A tyrosine, with an arginine on one side and two lysines on the other, marks a basic loop on this target, a restriction endonuclease from Bacillus. The design facing it is an 80-residue helical minibinder. All structures and binding effects described here are predicted by computation, and none is measured in a laboratory.

The target sequence is: MTLPDISMNGLYDAQVLIRARYLQNDYSVDTLLSLSPREFEYLIAKLYKSLGYNVQLTPPSNDGGKDVVAENQEIGRKERLFIECKRYKKNVGIEKARALVGSITHAKATKGVLIGAKGFTRATINFAKENPSVELIGGQELLHFLDENLGKNWFDLIPKYIKELKEDGNNH

The starting binder is: MTPEQKQALKELRAEFQEIISAFLEPDEDESPEELLKGFKEDVFIVFLRVARQFPDSPEFVRILKEEAEKTIEEYKKAAQ

Computed backbone of the complex, before any changes:
């Protein structure tokens, strides 16, 4: 069983179609999926920094490390957010949301944010309604959130964001 | 293979395993056929992202394609 239509010409044609989508319209879920896992984590860290949080993004020594921790230390408004980022063409399932609730409780975070590039299963959405410590952000809502806070050209600026975040968090 | 190619292959394999794990989670709103289609699309996107880093290495690109095909078969077996 083989991949349909995959060839050197098919490789080029797919790249052209992806690029043409960027040039003709606003960014899409496929724009997010074109990023590496680490690039996506940096983008989300930049987003929360633009919201006024102090952010921590530590490269893992192994795969599957912590994604983003965002903190606000203002008196009367202290919070510590655990942010998990999932960038695949599958609705994020309830197991990821359950794990995040467990991490929030164990590590004494204020709130968790589960970010899914496509979206969430009905079970996950219902779980979050019953567990207000977890917020779900994905799909068009995430794209809108990025546009509002980082501007409509955020995709082109990702290398700049990564440089900024590495300079800010040299010891993290 | 060069050190750069070896590292790229290792990272691609890890990303493929993460995608398998995600797609094996239950989703009552998607049929097995829809899940397989989405899985193939995610595998293709990862393959294309990595392959474009090695435009002058058609033999390495062939190795990456074979890895993607193996990953699709691994998912199919696990999803049965």
């Amino acid at each position: 069983m083989t991949l349909p239509d995959i060839s050197m010409n098919g490789l080029y044609d797919a790249q052209v179609l992806i690029r043409a989508r960027y040039l003709q319209n606003d960014y899409s879920v496929d724009t997010l999926l074109s990023l590496s896992p680490r690039e996506f984590e940096y983008l989300i860290a930049k987003l929360y920094k633009s919201l006024g949080y102090n952010v921590q993004l530590t490269p893992p020594s192994n795969d599957g490390g912590k994604d983003v921790v965002a903190e606000n230390q203002e008196i009367g408004r202290k919070e510590r957010l655990f942010i998990e980022c999932k960038r695949y063409k599958k609705n994020v399932g309830i197991e990821k949301a359950r794990a995040l609730v467990g991490s929030i409780t164990h590590a004494k975070a204020t709130k968790g944010v589960l970010i899914g590039a496509k979206g969430f299963t009905r079970a996950t959405i219902n779980f979050a309604k019953e567990n207000p410590s977890v917020e779900l952000i994905g799909g068009q809502e995430l794209l809108h959130f990025l546009d509002e806070n980082l501007g409509k050209n955020w995709f082109d600026l990702i290398p700049k964001y990564i440089k900024e975040l590495k300079e800010d968090g040299n010891n993290h | 293979m060069t050190p750069e190619q070896k590292q790229a292959l290792k990272e691609l394999r890890a990303e493929f395993q993460e995608i398998i794990s995600a797609f094996l989670e239950p989703d009552e709103d998607e049929s097995p056929e829809e899940l397989l289609k989405g899985f193939k699309e995610d595998v293709f996107i990862v393959f294309l992202r990595v392959a474009r880093q090695f435009p002058d290495s058609p033999e390495f690109v062939r190795i990456l394609k074979e890895e993607a095909e193996k990953t699709i078969e691994e998912y199919k077996k696990a999803a049965q």

Each variant is compared with the parent, the best design so far. Mutations always refer to the binder.

Does E25D favor binding or disfavor it? Neither, the prediction suggests, so the parent stays. In the binder's loop, E25 hydrogen-bonds to target K90 and the backbone of target G93. The shorter aspartate loses both bonds and sits near the like-charged target E95. Binder D27 gives up target N91 but gains bonds to target K90 and I94, which may compensate.

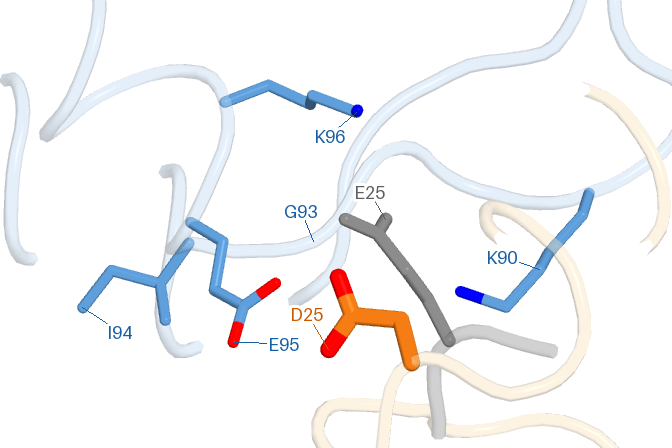
E25D beside target K90, G93, I94, E95 and K96, with the old side chain gray, the new one orange and target residues blue. Throughout, dashed lines are the polar contacts of just the one model drawn; some don't hold up in repeat predictions, and the text doesn't count them.

If the parent acquires E30H and I45K, which way would binding move? Sharply downward, most likely, and both are dropped. Loop residue E30 forms a salt bridge with target K118, while I45, in helix 2, grazes target L33 and K89. The variant has no reliable pose. Removing an acid and adding a base plausibly suits this positive surface poorly, but neither mutation can be blamed alone.

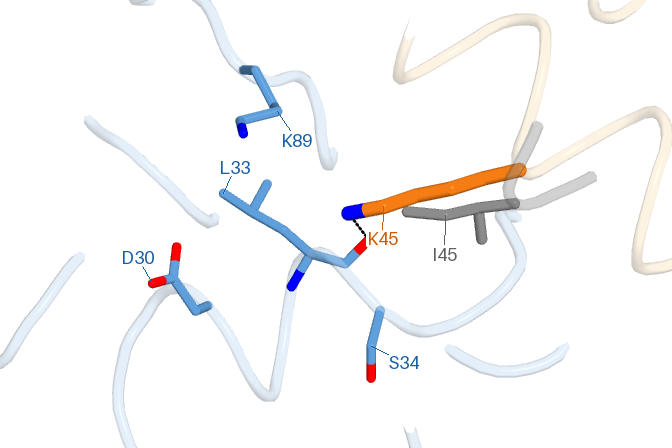
I45K with target D30, L33, S34 and K89.

Should D42T be kept or tossed? Kept, since predicted binding improves. In helix 2, D42 packs against target Y88 and K89 and hydrogen-bonds to the K89 backbone. Threonine retains that bond and the Y88 contact, so a charge seems unnecessary here. The binder's loop also readjusts, losing some contacts while D27 gains a salt bridge to target K90.

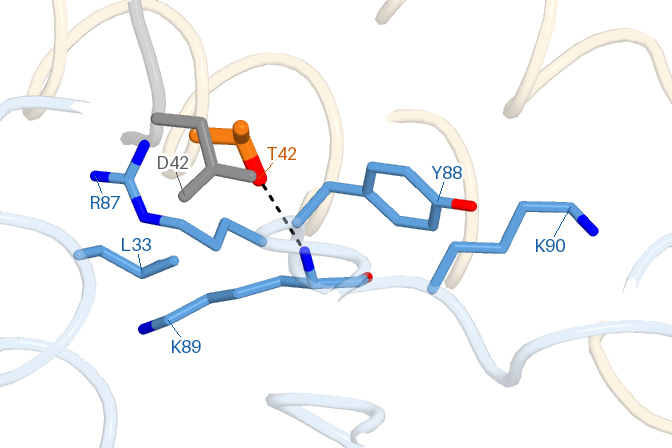
D42T with target L33, R87, Y88, K89 and K90.

True or false: F23H with E28G makes a weaker binder? False. It is predicted to be stronger and becomes the parent. F23, in helix 1, lies against target Y88, K89 and K90, whereas the smaller, polar histidine holds only K90. Loop residue E28 has no lasting contact, and glycine merely brushes target K90 and T121. Binder D27 now hydrogen-bonds to the backbone of target I94 and E95. Glycine's flexibility may permit this, though the mutations' shares cannot be separated.

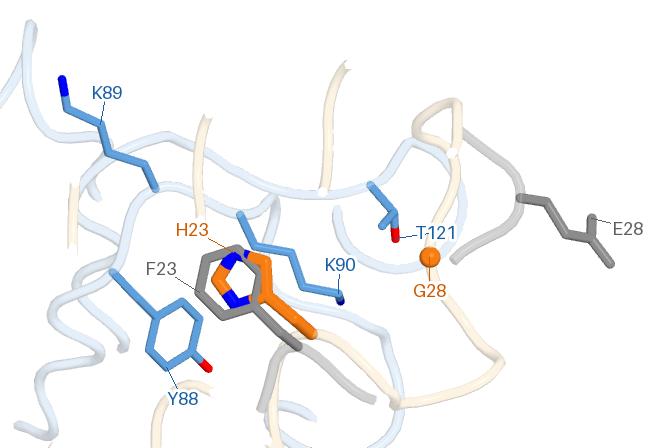
F23H and E28G with target Y88, K89, K90 and T121.

Is the variant with H23K and R49A worse at binding than the parent? Yes, far worse by prediction, and it is discarded. H23 rests on target K90. R49, in helix 2, lies along target S34, L35 and S36 and hydrogen-bonds to the L35 backbone. No dependable pose remains. Alanine could not make that bond, and a lysine might be repelled by K90; either could contribute.

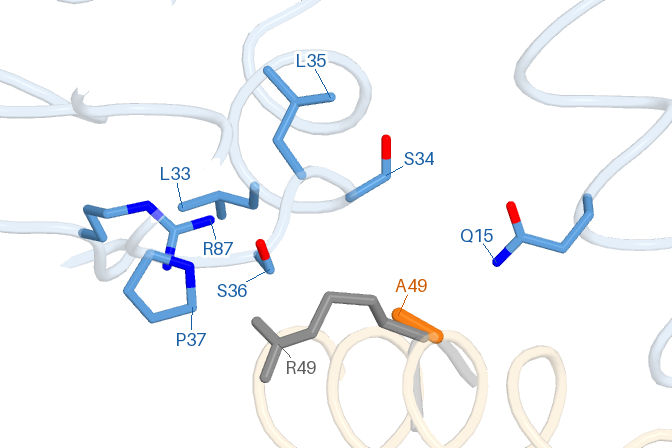
R49A, laid onto the parent's pose, with target Q15, L33 to P37 and R87.

Does K65R help or hinder binding? Neither, in the model, and it is not retained. In helix 3, lysine only skims target L3, P4 and I6, and arginine skims L3 and D5. Exchanging similar charges at so marginal a contact seems to matter little.

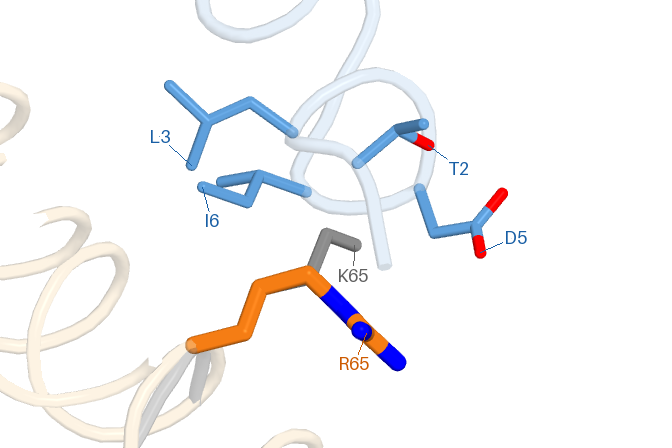
K65R, with the old binder laid onto the new pose, near target T2, L3, D5 and I6.

Suppose the parent takes on E15D and H23K: where does binding go? Steeply down, most likely, so the parent stands. E15, in helix 1, forms a salt bridge with target R87, and H23 contacts target K90. The variant cannot be placed with confidence. Aspartate may be too short for the bridge. H23K is common to two such collapses, which casts suspicion on it without isolating it.

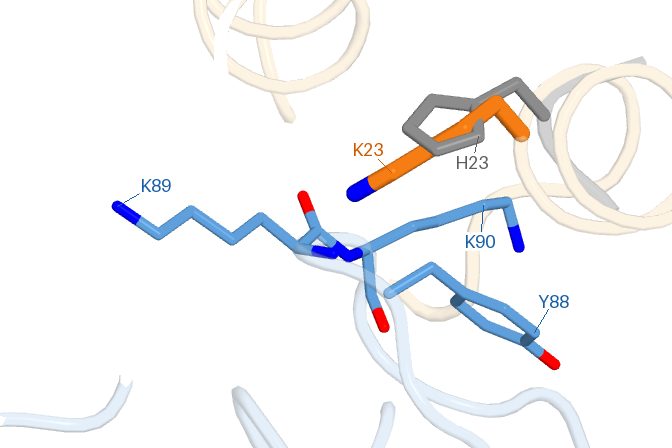
H23K, laid onto the parent's pose, with target Y88, K89 and K90.

On the present parent, is E25D one to keep or to toss? Toss it, as predicted binding worsens. E25 now forms a salt bridge with target K96, while aspartate, one carbon shorter, scarcely reaches K96 or K90. The starting design lacks this bridge, which may be why the same mutation is neutral there.

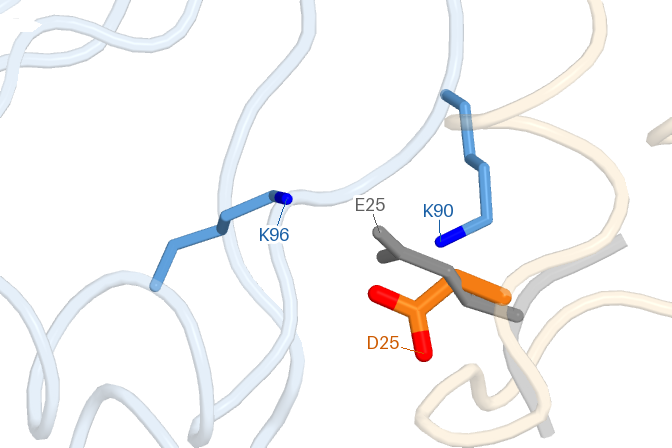
E25D with target K90 and K96.

True or false: E69F weakens binding? True, greatly so in the prediction, and it is rejected. E69, in helix 3, packs against target L3. Phenylalanine might seem a natural partner for leucine, yet it finds no stable contact. The pose shifts, separating binder L48 from target L11 and breaking binder R49's bond to the target L35 backbone. The damage thus appears to spread beyond the mutated position.

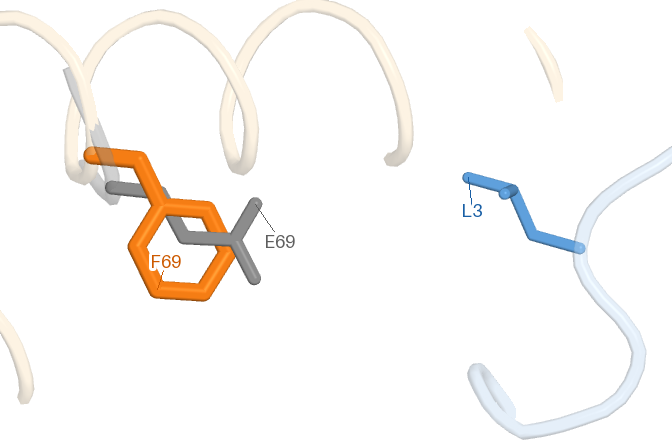
E69F with target L3.

Does the variant with D27N and F44L bind worse than the parent? Yes, it is predicted to, and it is set aside. D27 packs on target G93 and hydrogen-bonds to the backbone of I94 and E95. Asparagine loses these contacts and lies against target K90 and T121 instead. In helix 2, F44 touches target L3, which leucine does not. A carboxylate probably accepts backbone hydrogen bonds better than an amide, but the lost packing could also matter.

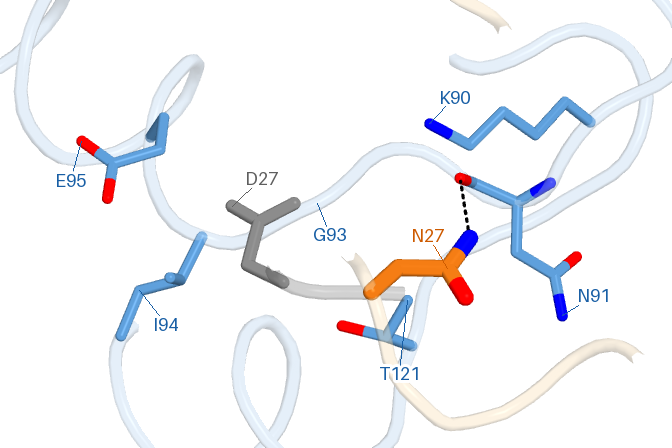
D27N with target K90, N91, G93, I94, E95 and T121.

Is G38D good or bad for binding? Apparently neither: the prediction is level and the parent stays. G38, in helix 2, hardly meets target K89. Aspartate packs against it and forms a salt bridge with target K118. However, binder D29, E41 and T42 lose contacts with target R122, K89 and Y88 respectively, perhaps canceling the gain.

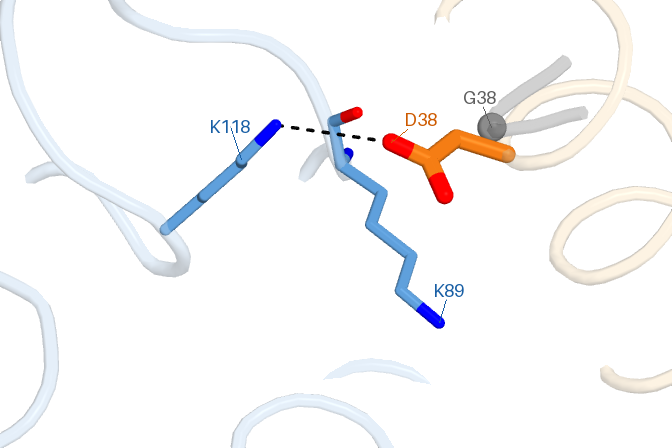
G38D with target K89 and K118.

Were the parent to acquire V61L, which way would binding move? Probably nowhere, so valine remains. This helix 3 residue trades target M8 for target I6, while binder L48 loses target L11. The hydrophobic contacts seem rearranged without being improved.

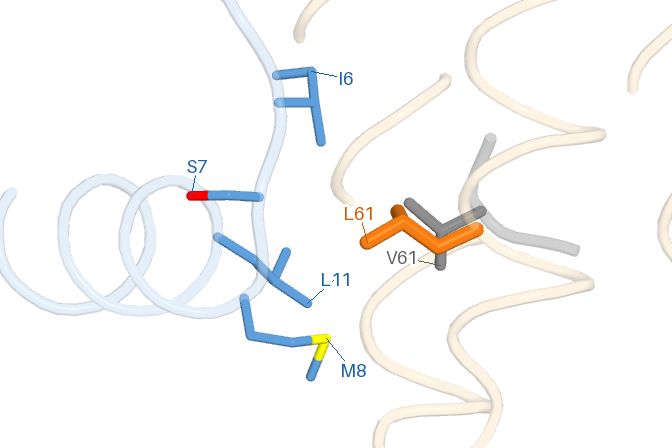
V61L with target I6, S7, M8 and L11.

Keep L48K or toss it? Keep it; computed binding improves. In helix 2, leucine packs against target L11 and A14, and lysine against L11 alone. Lysine's carbon chain can rest on a leucine while its charged tip stays in water, but the contacts do not explain the gain.

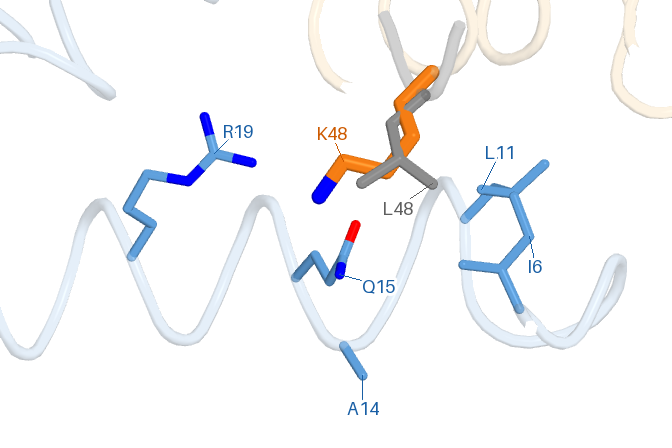
L48K with target I6, L11, A14, Q15 and R19.

True or false: I20K with A68M weakens binding? False. The prediction is for a stronger binder, and both carry forward. Neither position, in helices 1 and 3 respectively, makes steady contact with the target before or after. The pose shifts, so the effect may be indirect, and neither mutation can be singled out.

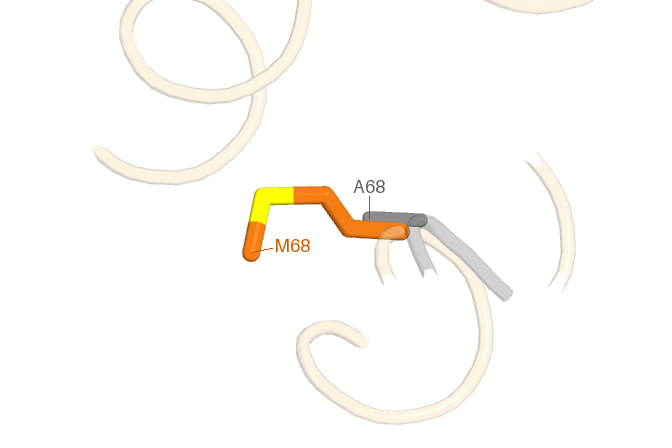
A68M, with no target residue close enough to draw.

Is the variant with E15G and E25D a poorer binder than the parent? Yes, much poorer by prediction, and it is abandoned. E15 packs against target P37 and E25 pairs with target K96, but the variant has no trustworthy pose. Glycine removes a side chain and may loosen helix 1, while aspartate may again fall short of K96.

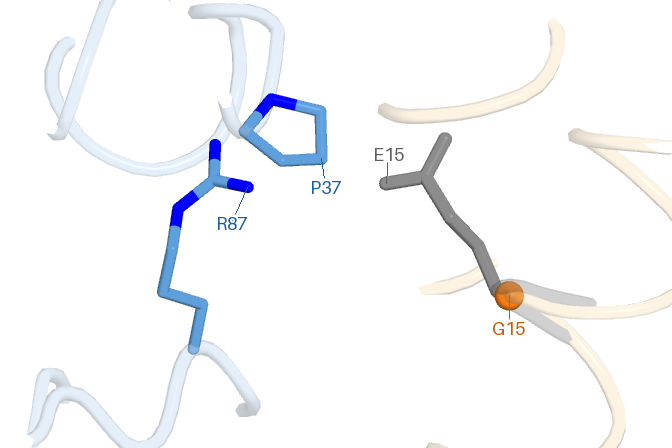
E15G, laid onto the parent's pose, with target P37 and R87.

The best design therefore carries I20K, F23H, E28G, D42T, L48K and A68M. It is predicted to bind far better than the start, with a confidently modelled interface.

Its sequence is: MTPEQKQALKELRAEFQEIKSAHLEPDGDESPEELLKGFKETVFIVFKRVARQFPDSPEFVRILKEEMEKTIEEYKKAAQ

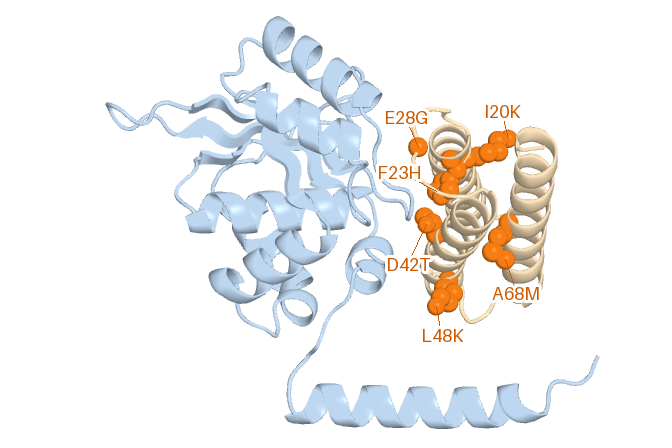
The final complex, with the target pale blue, the binder pale orange and side chains that differ from the start as orange spheres.

The predictions favor a binder that surrounds the target's Y88 to K90 stretch. Binder I19, A22, H23 and T42 pack on target Y88, with the small, neutral threonine also bonding to the K89 backbone. Acids answer the target's lysines: binder E25 pairs with K96, D27 with K90, E30 with K118 and E41 with K89. Glutamate's reach appears useful at 25, as does a carboxylate at 27, next to the glycine at 28.

Alongside, binder E15 rests on target P37, hydrophobic I45 covers target D30, L33 and S34, and the long R49 bonds to the target L35 backbone. Early contacts with the target's N-terminal segment are absent from the final interface, and lysine is preferred to leucine at binder position 48.

The predictions argue against shortening E25 once it reaches target K96, and against phenylalanine at 69. On evidence from paired mutations only, they also discourage lysine at 23 or 45 and replacing E15, D27, E30, F44 or R49.